Q: What is the starting design, and how does it sit on its target?

The target is HTH-type transcriptional repressor of iron proteins A, from Comamonadaceae: MTAETPVKLWINASEAPRVTGYHAHEDGQLFALREGLQVIETPSGRWVQPPGWIGWIAPRCAHAAQSFGATVGWSLHIDAAMVAGLPGEPHVFGTTPLTQALVDRLTSLDASAAAFEERRARLVGVLLDELAASARPSLHLPMPQDRRLGAMAAALANDPALPDTIDRWADRIGMARRTLTRRFAVETGLSFAQWRQQSRLLKAIELLSLGEAVTTVALTVGYSSVSAFIETFRKNFGCTPARFFEEEWPCRRRKKSRHEPAF

The binder is an 88-residue minibinder: SRRAARARLVRVLLQALELIFGTLDRVEAFLRFARERGANGENFLQLLDQFMRQNGVDVPYNLSENAAHVTPEVIDRLIERAREKKRQ

Structure prediction before any mutation:
């Protein structure tokens, strides 16, 4: 922890997908994308972060990351002492008008003097308070801890269209169906059916970020009816798959003019 | 394809420069500065740092992968795109 620079802003861009293996940082990190999509993974879960959402990685939290498409965005590296009120695991926060305005202001400040450093710290403090108070988003896929259940969940997360029934999976991993069902629910907090729906919807977001057609995405993630996919997606995310990235879904709120003079 | 990769590079770099400089006017000013000095993959970041220092801009960035692919044609396209975006 250094008192001199408790908050550091970085601008990041990559024209190609990136994969970062497991690692950890002493600082907490907030990040956002203007373009692209990022997936954060730990042994206990997977979080999908599209543009207009704010990603969080706690101090010393071991994680891996993967991006989809070209990415442009920013990250804030924040002293661990400042972030005690935020989750100890990765999290993806939906924006509010206030948090979006704070993010916009933080990325538009000219950082040339110590006075701007103090202003940045105060704005980050308000942002952290707002994030600490926010409800949990639905862009999370919990992963079971048991070795056999974990392997099954990883296979299904990577290919949600796999047709195998729960009975076939039980046989494959050498676990009685009743035990599988009970332990899966205990370890993930979701029934197997709820979990499969979540895994398919989150994979769909990944594929949509790459520009794949909605009909192709529906089939790829395991729906036999495109209309059922669209309705389920809309119920869970408040917009259709076709509009998730093309419309301002994370920012459906009216945008203020971005053409204000720099002076 | 090469055309698609170039378009991605231009789109990504323009957005990153907007985050660094805050306005499209300052982005264009940098791009003109860089063009006058023969910007390419070997000197783009050096020129960016120089312009930032001269204009009191002090924000860390990580653009090394993108910068390696800069060519004079990419610079010209960035200027064109910055001007188009300003008209919107």
């Amino acid at each position: 922890m250094t008192a001199e620079t408790p908050v550091k802003l970085w601008i990041n861009a990559s024209e190609a997908p990136r994969v970062t293996g497991y690692h950890a940082h002493e600082d907490g990190q907030l990040f956002a994308l203007r373009e692209g999509l990022q997936v954060i993974e730990t042994p206990s879960g997977r979080w999908v972060q599209p543009p207009g959402w704010i990603g969080w990685i706690a101090p010393r939290c071991a994680h891996a990351a993967q991006s989809f498409g070209a990415t442009v965005g920013w990250s804030l590296h924040i002293d661990a002492a400042m972030v005690a009120g935020l989750p100890g695991e990765p999290h993806v926060f939906g924006t509010t008008p206030l948090t979006q305005a704070l993010v916009d202001r933080l990325t538009s400040l000219d950082a040339s003097a110590a006075a701007f450093e103090e202003r940045r710290a105060r704005l980050v403090g308000v942002l952290l308070d707002e994030l600490a108070a926010s409800a949990r988003p639905s862009l999370h896929l919990p992963m079971p801890q048991d070795r056999r259940l974990g392997a099954m969940a990883a296979a299904l997360a990577n290919d949600p269209a796999l047709p195998d029934t729960i009975d076939r999976w039980a046989d494959r991993i050498g676990m009685a169906r009743r035990t599988l069902t009970r332990r899966f629910a205990v370890e993930t907090g979701l029934s197997f059916a709820q979990w499969r729906q979540q895994s398919r919807l989150l994979k769909a977001i990944e594929l949509l970020s790459l520009g794949e057609a909605v009909t192709t995405v529906a089939l790829t993630v395991g729906y036999s009816s495109v209309s059922a996919f669209i309705e389920t997606f809309r119920k869970n995310f408040g917009c259709t798959p076709a509009r998730f990235f093309e419309e301002e879904w994370p920012c459906r709120r009216r945008k203020k003019s971005r053409h204000e003079p720099a002076f | 394809s090469r055309r698609a990769a170039r378009a991605r590079l231009v789109r990504v770099l323009l957005q990153a420069l907007e985050l660094i400089f805050g306005t499209l006017d300052r982005v264009e000013a940098f791009l003109r500065f860089a063009r006058e000095r023969g910007a390419n993959g070997e000197n783009f970041l050096q020129l960016l740092d120089q312009f930032m220092r001269q204009n009191g801009v002090d924000v860390p960035y990580n653009l090394s992968e993108n910068a390696a692919h800069v060519t004079p044609e990419v610079i010209d396209r960035l200027i064109e795109r910055a001007r188009e975006k300003k008209r919107q």

A: Its first helix lays V12, L19 and I20 against a patch around target I11 and V72, while R11 and Q15 engage target E35. Binder residues 60–62 pair with the target strand at I11, and helix 4 meets target A13 to E15. All structures and outcomes here come from computation, not experiment.

Q: How would the binder fare with L19V?

A: Likely far worse. Leucine reaches from helix 1 to target I11, R34, G73 and T107. Valine may be too short to fill that site, though no reliable pose emerges.

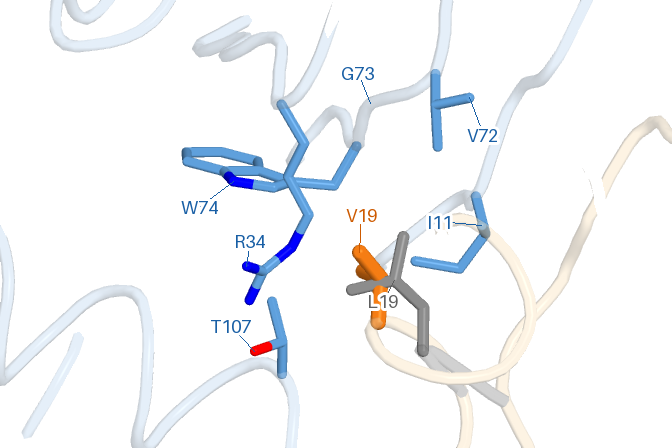
L19V near target I11, R34 and T107, with the old side chain gray, the new one orange and target residues blue. The close-ups each come from a single predicted structure, whose polar contacts are dashed; the text follows the consensus of the predictions, so the two can differ.

Q: Is F21I favourable or unfavourable?

A: Unfavourable, by prediction. Binder F21, in helix 1, has no lasting target contact, and the variant's placement is uncertain, so contacts don't explain this. The ring may support the binder's own fold.

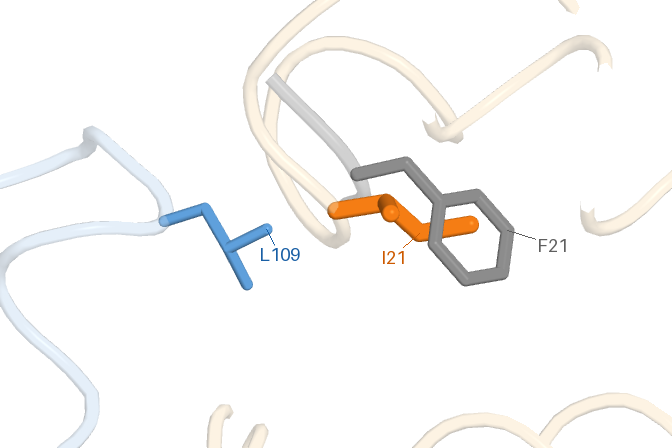
F21I with target L109.

Q: What does V59F do to target engagement?

A: Probably nothing overall. This loop residue keeps target I11 and adds target L9, but binder R26 loses its salt bridge to target D110. The start remains the working design.

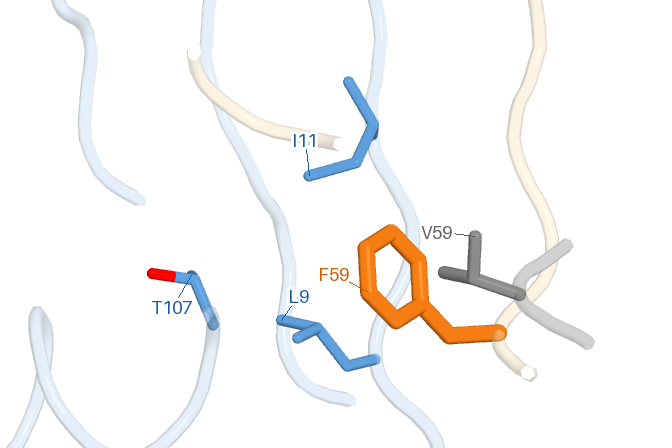
V59F with target L9, I11 and T107.

Q: Is R11K beneficial, detrimental or neutral?

A: Detrimental, as modelled. The helix 1 arginine lies against target E35 and forms a salt bridge with it. Lysine keeps the charge but yields no dependable pose, suggesting that arginine's reach or broad tip matters.

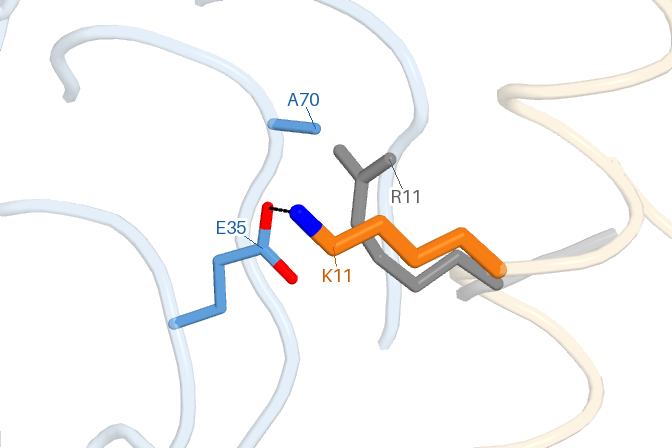
R11K with target E35 and A70.

Q: Before I order R11S/L19Y, does it hurt binding?

A: Yes, predicted binding suffers badly, with no clear docking arrangement. Serine cannot form the salt bridge to target E35, and tyrosine may crowd leucine's site, but their effects can't be separated.

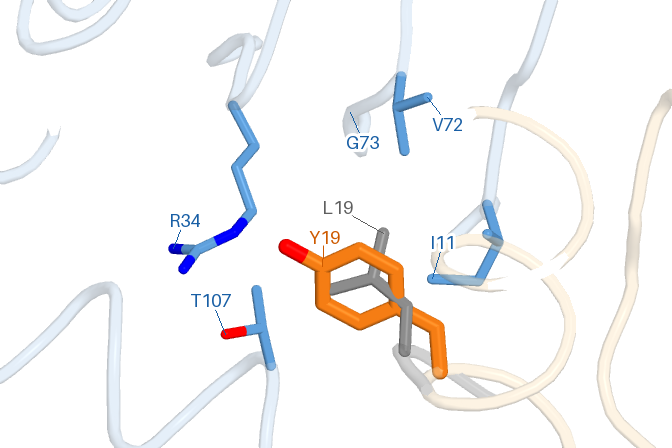
L19Y with target I11, R34 and T107.

Q: How does L19I affect binding strength?

A: It is expected to decrease. The pose is uncertain, but isoleucine matches leucine's size, so branching nearer the backbone may fit poorly between target I11 and R34.

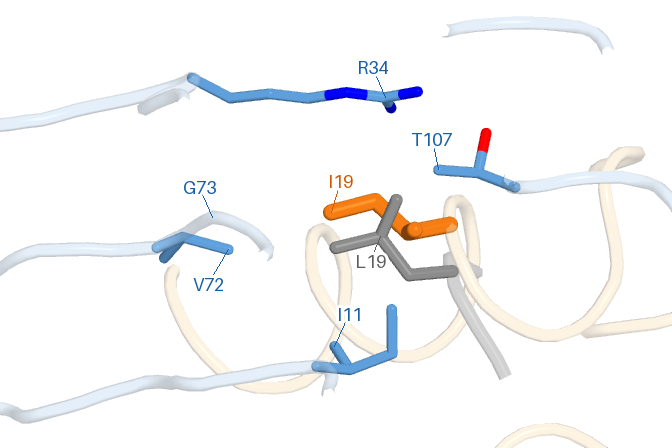
L19I with target I11, R34 and G73.

Q: How would Q15N compare with the working design?

A: Likely on par, so it isn't kept. The shorter amide in helix 1 still hydrogen-bonds to target E35 and touches target V72, which may be all this position needs. It also meets target R34.

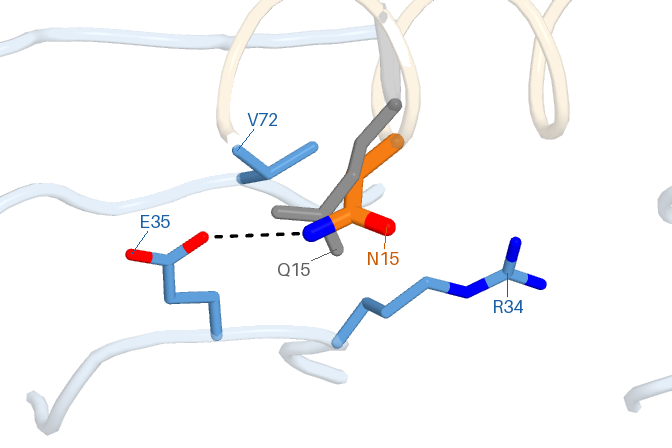
Q15N with target R34, E35 and V72.

Q: Is L19M/Q88A favourable or unfavourable?

A: Neither; it looks neutral in prediction and is not retained. Methionine, flexible and nonpolar, keeps target I11, R34 and G73 and trades T107 for W74. The binder's last residue has no stable target contact either way.

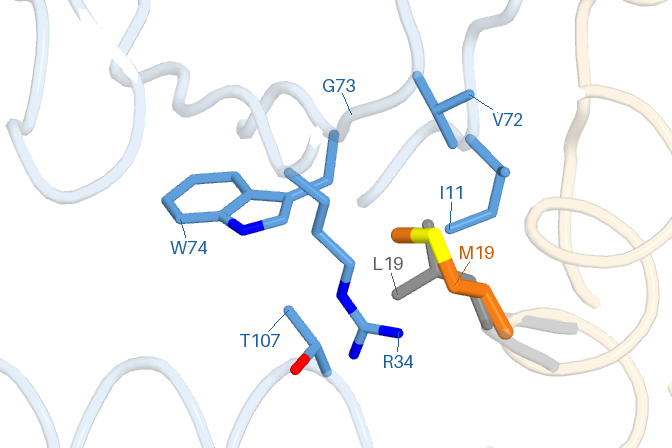
L19M with target I11, R34 and W74.

Q: What follows for engagement from L19K?

A: Probably much weaker engagement, with no trustworthy pose. Lysine is long and flexible like methionine, so the likely trouble is its charge, placed beside hydrophobic target I11 and positive target R34.

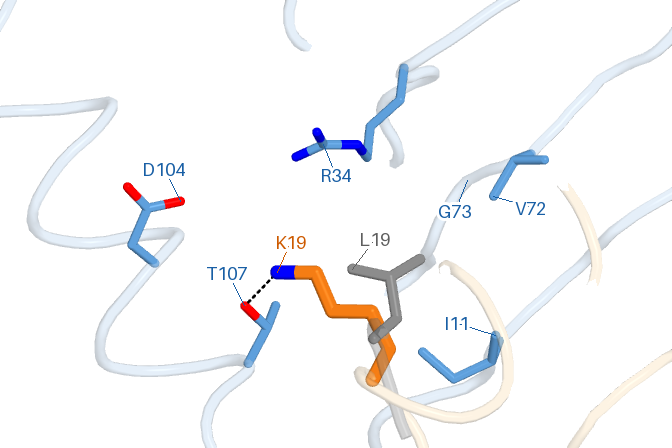
L19K with target I11, R34 and D104.

Q: Which label fits T23V/V59Y?

A: Strongly detrimental, by prediction. Binder T23 is a loop residue without a regular target contact, while V59 rests on target I11. The variant can't be placed reliably, and either substitution could be responsible.

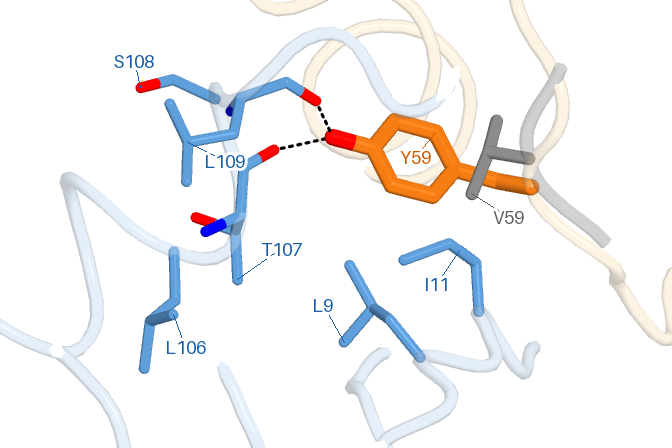
V59Y with target L9, I11 and T107.

Q: Does A5K/R11N hurt binding?

A: Yes, modelled binding suffers, and the pose is unresolved. Binder A5, in helix 1, only grazes target E15, while asparagine at 11 lacks the charge that pairs with target E35. That loss is a plausible cause, though it isn't isolated.

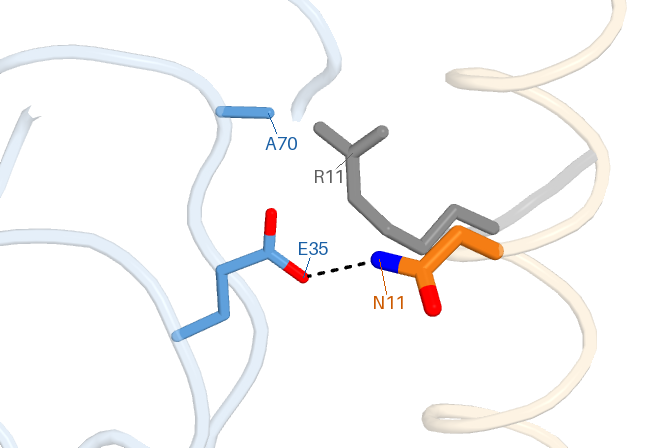
R11N with target E35 and A70.

Q: What is the impact of Y61T on binding strength?

A: Predicted strength rises greatly, and this becomes the working design. Tyrosine leans on target I11, whereas threonine only brushes target W10 and I11. Elsewhere, binder R8 gains a salt bridge to target E15, G56 a backbone hydrogen bond to target A111, and N62 contact with target W10, while R26 loses target D110. Threonine suits strands, so it may help this one settle against the target.

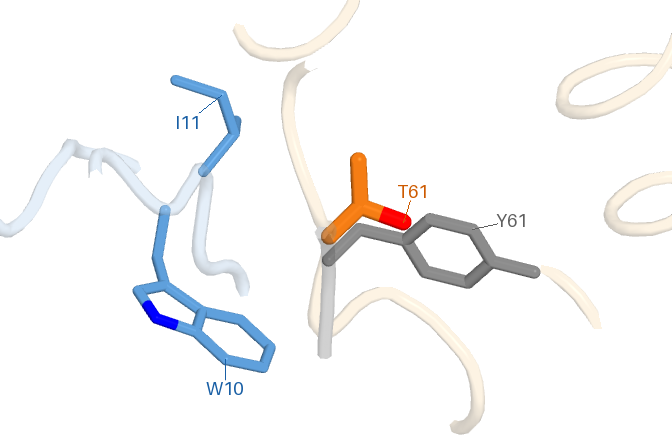
Y61T with target W10 and I11.

Q: How would that design fare with L9Y/V59F?

A: Likely far worse. Tyrosine in helix 1 still touches target E15, and phenylalanine adds target L9 to I11. However, binder R11 and V12 lose their packing against target E35 and V72, and G56 loses its bond to target A111. V59F alone looks neutral, which casts suspicion on L9Y, but that comparison lacks Y61T.

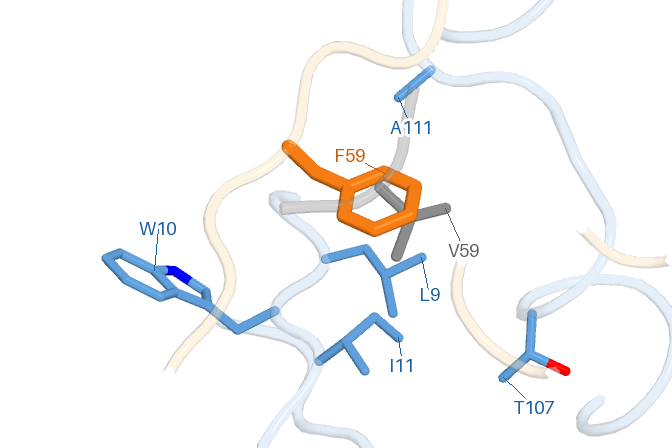
V59F with target L9, I11 and A111.

Q: Is V59L/N66L favourable or unfavourable?

A: Favourable in the prediction, and both join the working design. Binder L59 reaches target L9 as well as I11. In helix 4, L66 gives up asparagine's hydrogen bond to target E15 but lies along target A13, S14 and E15. Binder R26 and V57 also gain target L109, while R11's packing and G56's bond are lost. Broader nonpolar contact may explain the gain, though neither substitution can take sole credit.

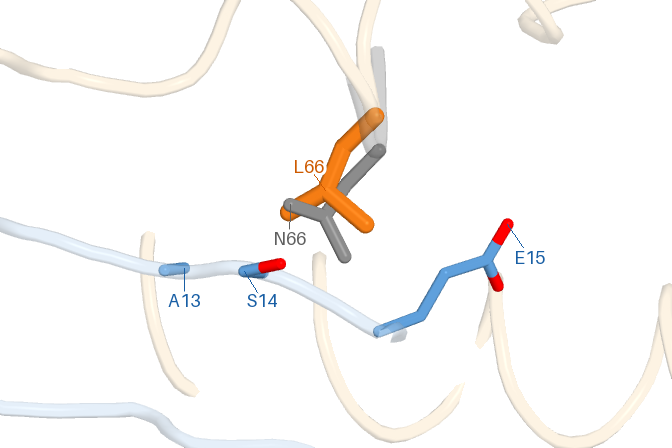
N66L with target A13, S14 and E15.

Q: What is the consequence of P60G for engagement?

A: Probably stronger engagement, so it is carried forward. Proline rests against target K8 and W10 and makes a backbone hydrogen bond with target I11. Glycine loses that packing but has the backbone NH that proline lacks, and bonds to both target L9 and I11, plausibly extending the strand pairing. Binder G56 regains target A111, and D58 meets target F116, albeit near the like-charged target E117. Binder R26 and V57 let go of target L109.

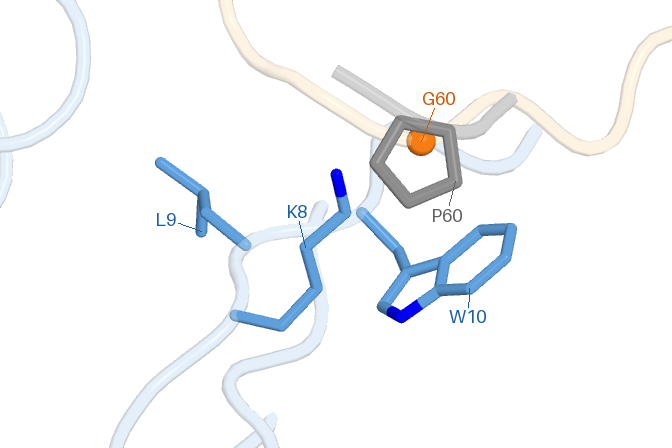
P60G with target K8, L9 and W10.

Q: Which design ranks best overall?

A: The one carrying V59L/P60G/Y61T/N66L, predicted to be far better than the start, with a confidently modelled interface: SRRAARARLVRVLLQALELIFGTLDRVEAFLRFARERGANGENFLQLLDQFMRQNGVDLGTNLSELAAHVTPEVIDRLIERAREKKRQ

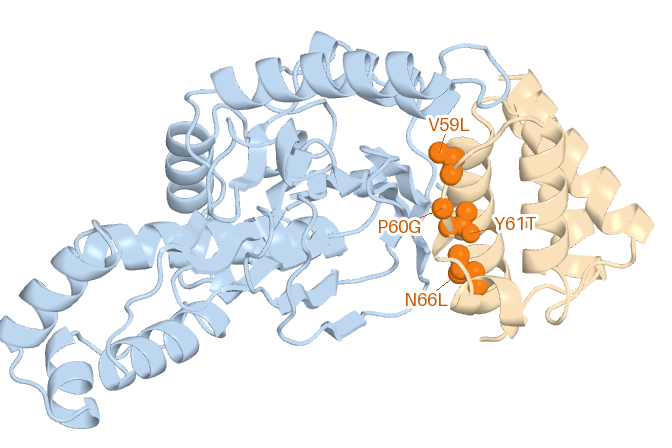
The final complex, with the target pale blue, the binder pale orange and side chains that differ from the start as orange spheres.

Q: So what does this target want from a binder?

A: In helix 1, the predictions favor arginine at 11 and an amide at 15 for target E35, with nonpolar V12 and I20 covering target V72 and I11. Position 19 suits leucine and appears to tolerate methionine.

They also favor a strand that pairs backbone to backbone with target L9 to A13, here with glycine at 60, threonine at 61 and asparagine at 62, flanked by the leucine pair at 59 and 66. Salt bridges complete the modelled interface, from binder R8 to target E15 and from binder D58 to target K8 and R120.

They argue against beta-branched residues or lysine at 19, replacing R11, isoleucine in place of F21, and proline where the strand can donate a hydrogen bond. Tyrosines at 9, 19 and 59 are suspect too, though each appears only alongside another substitution.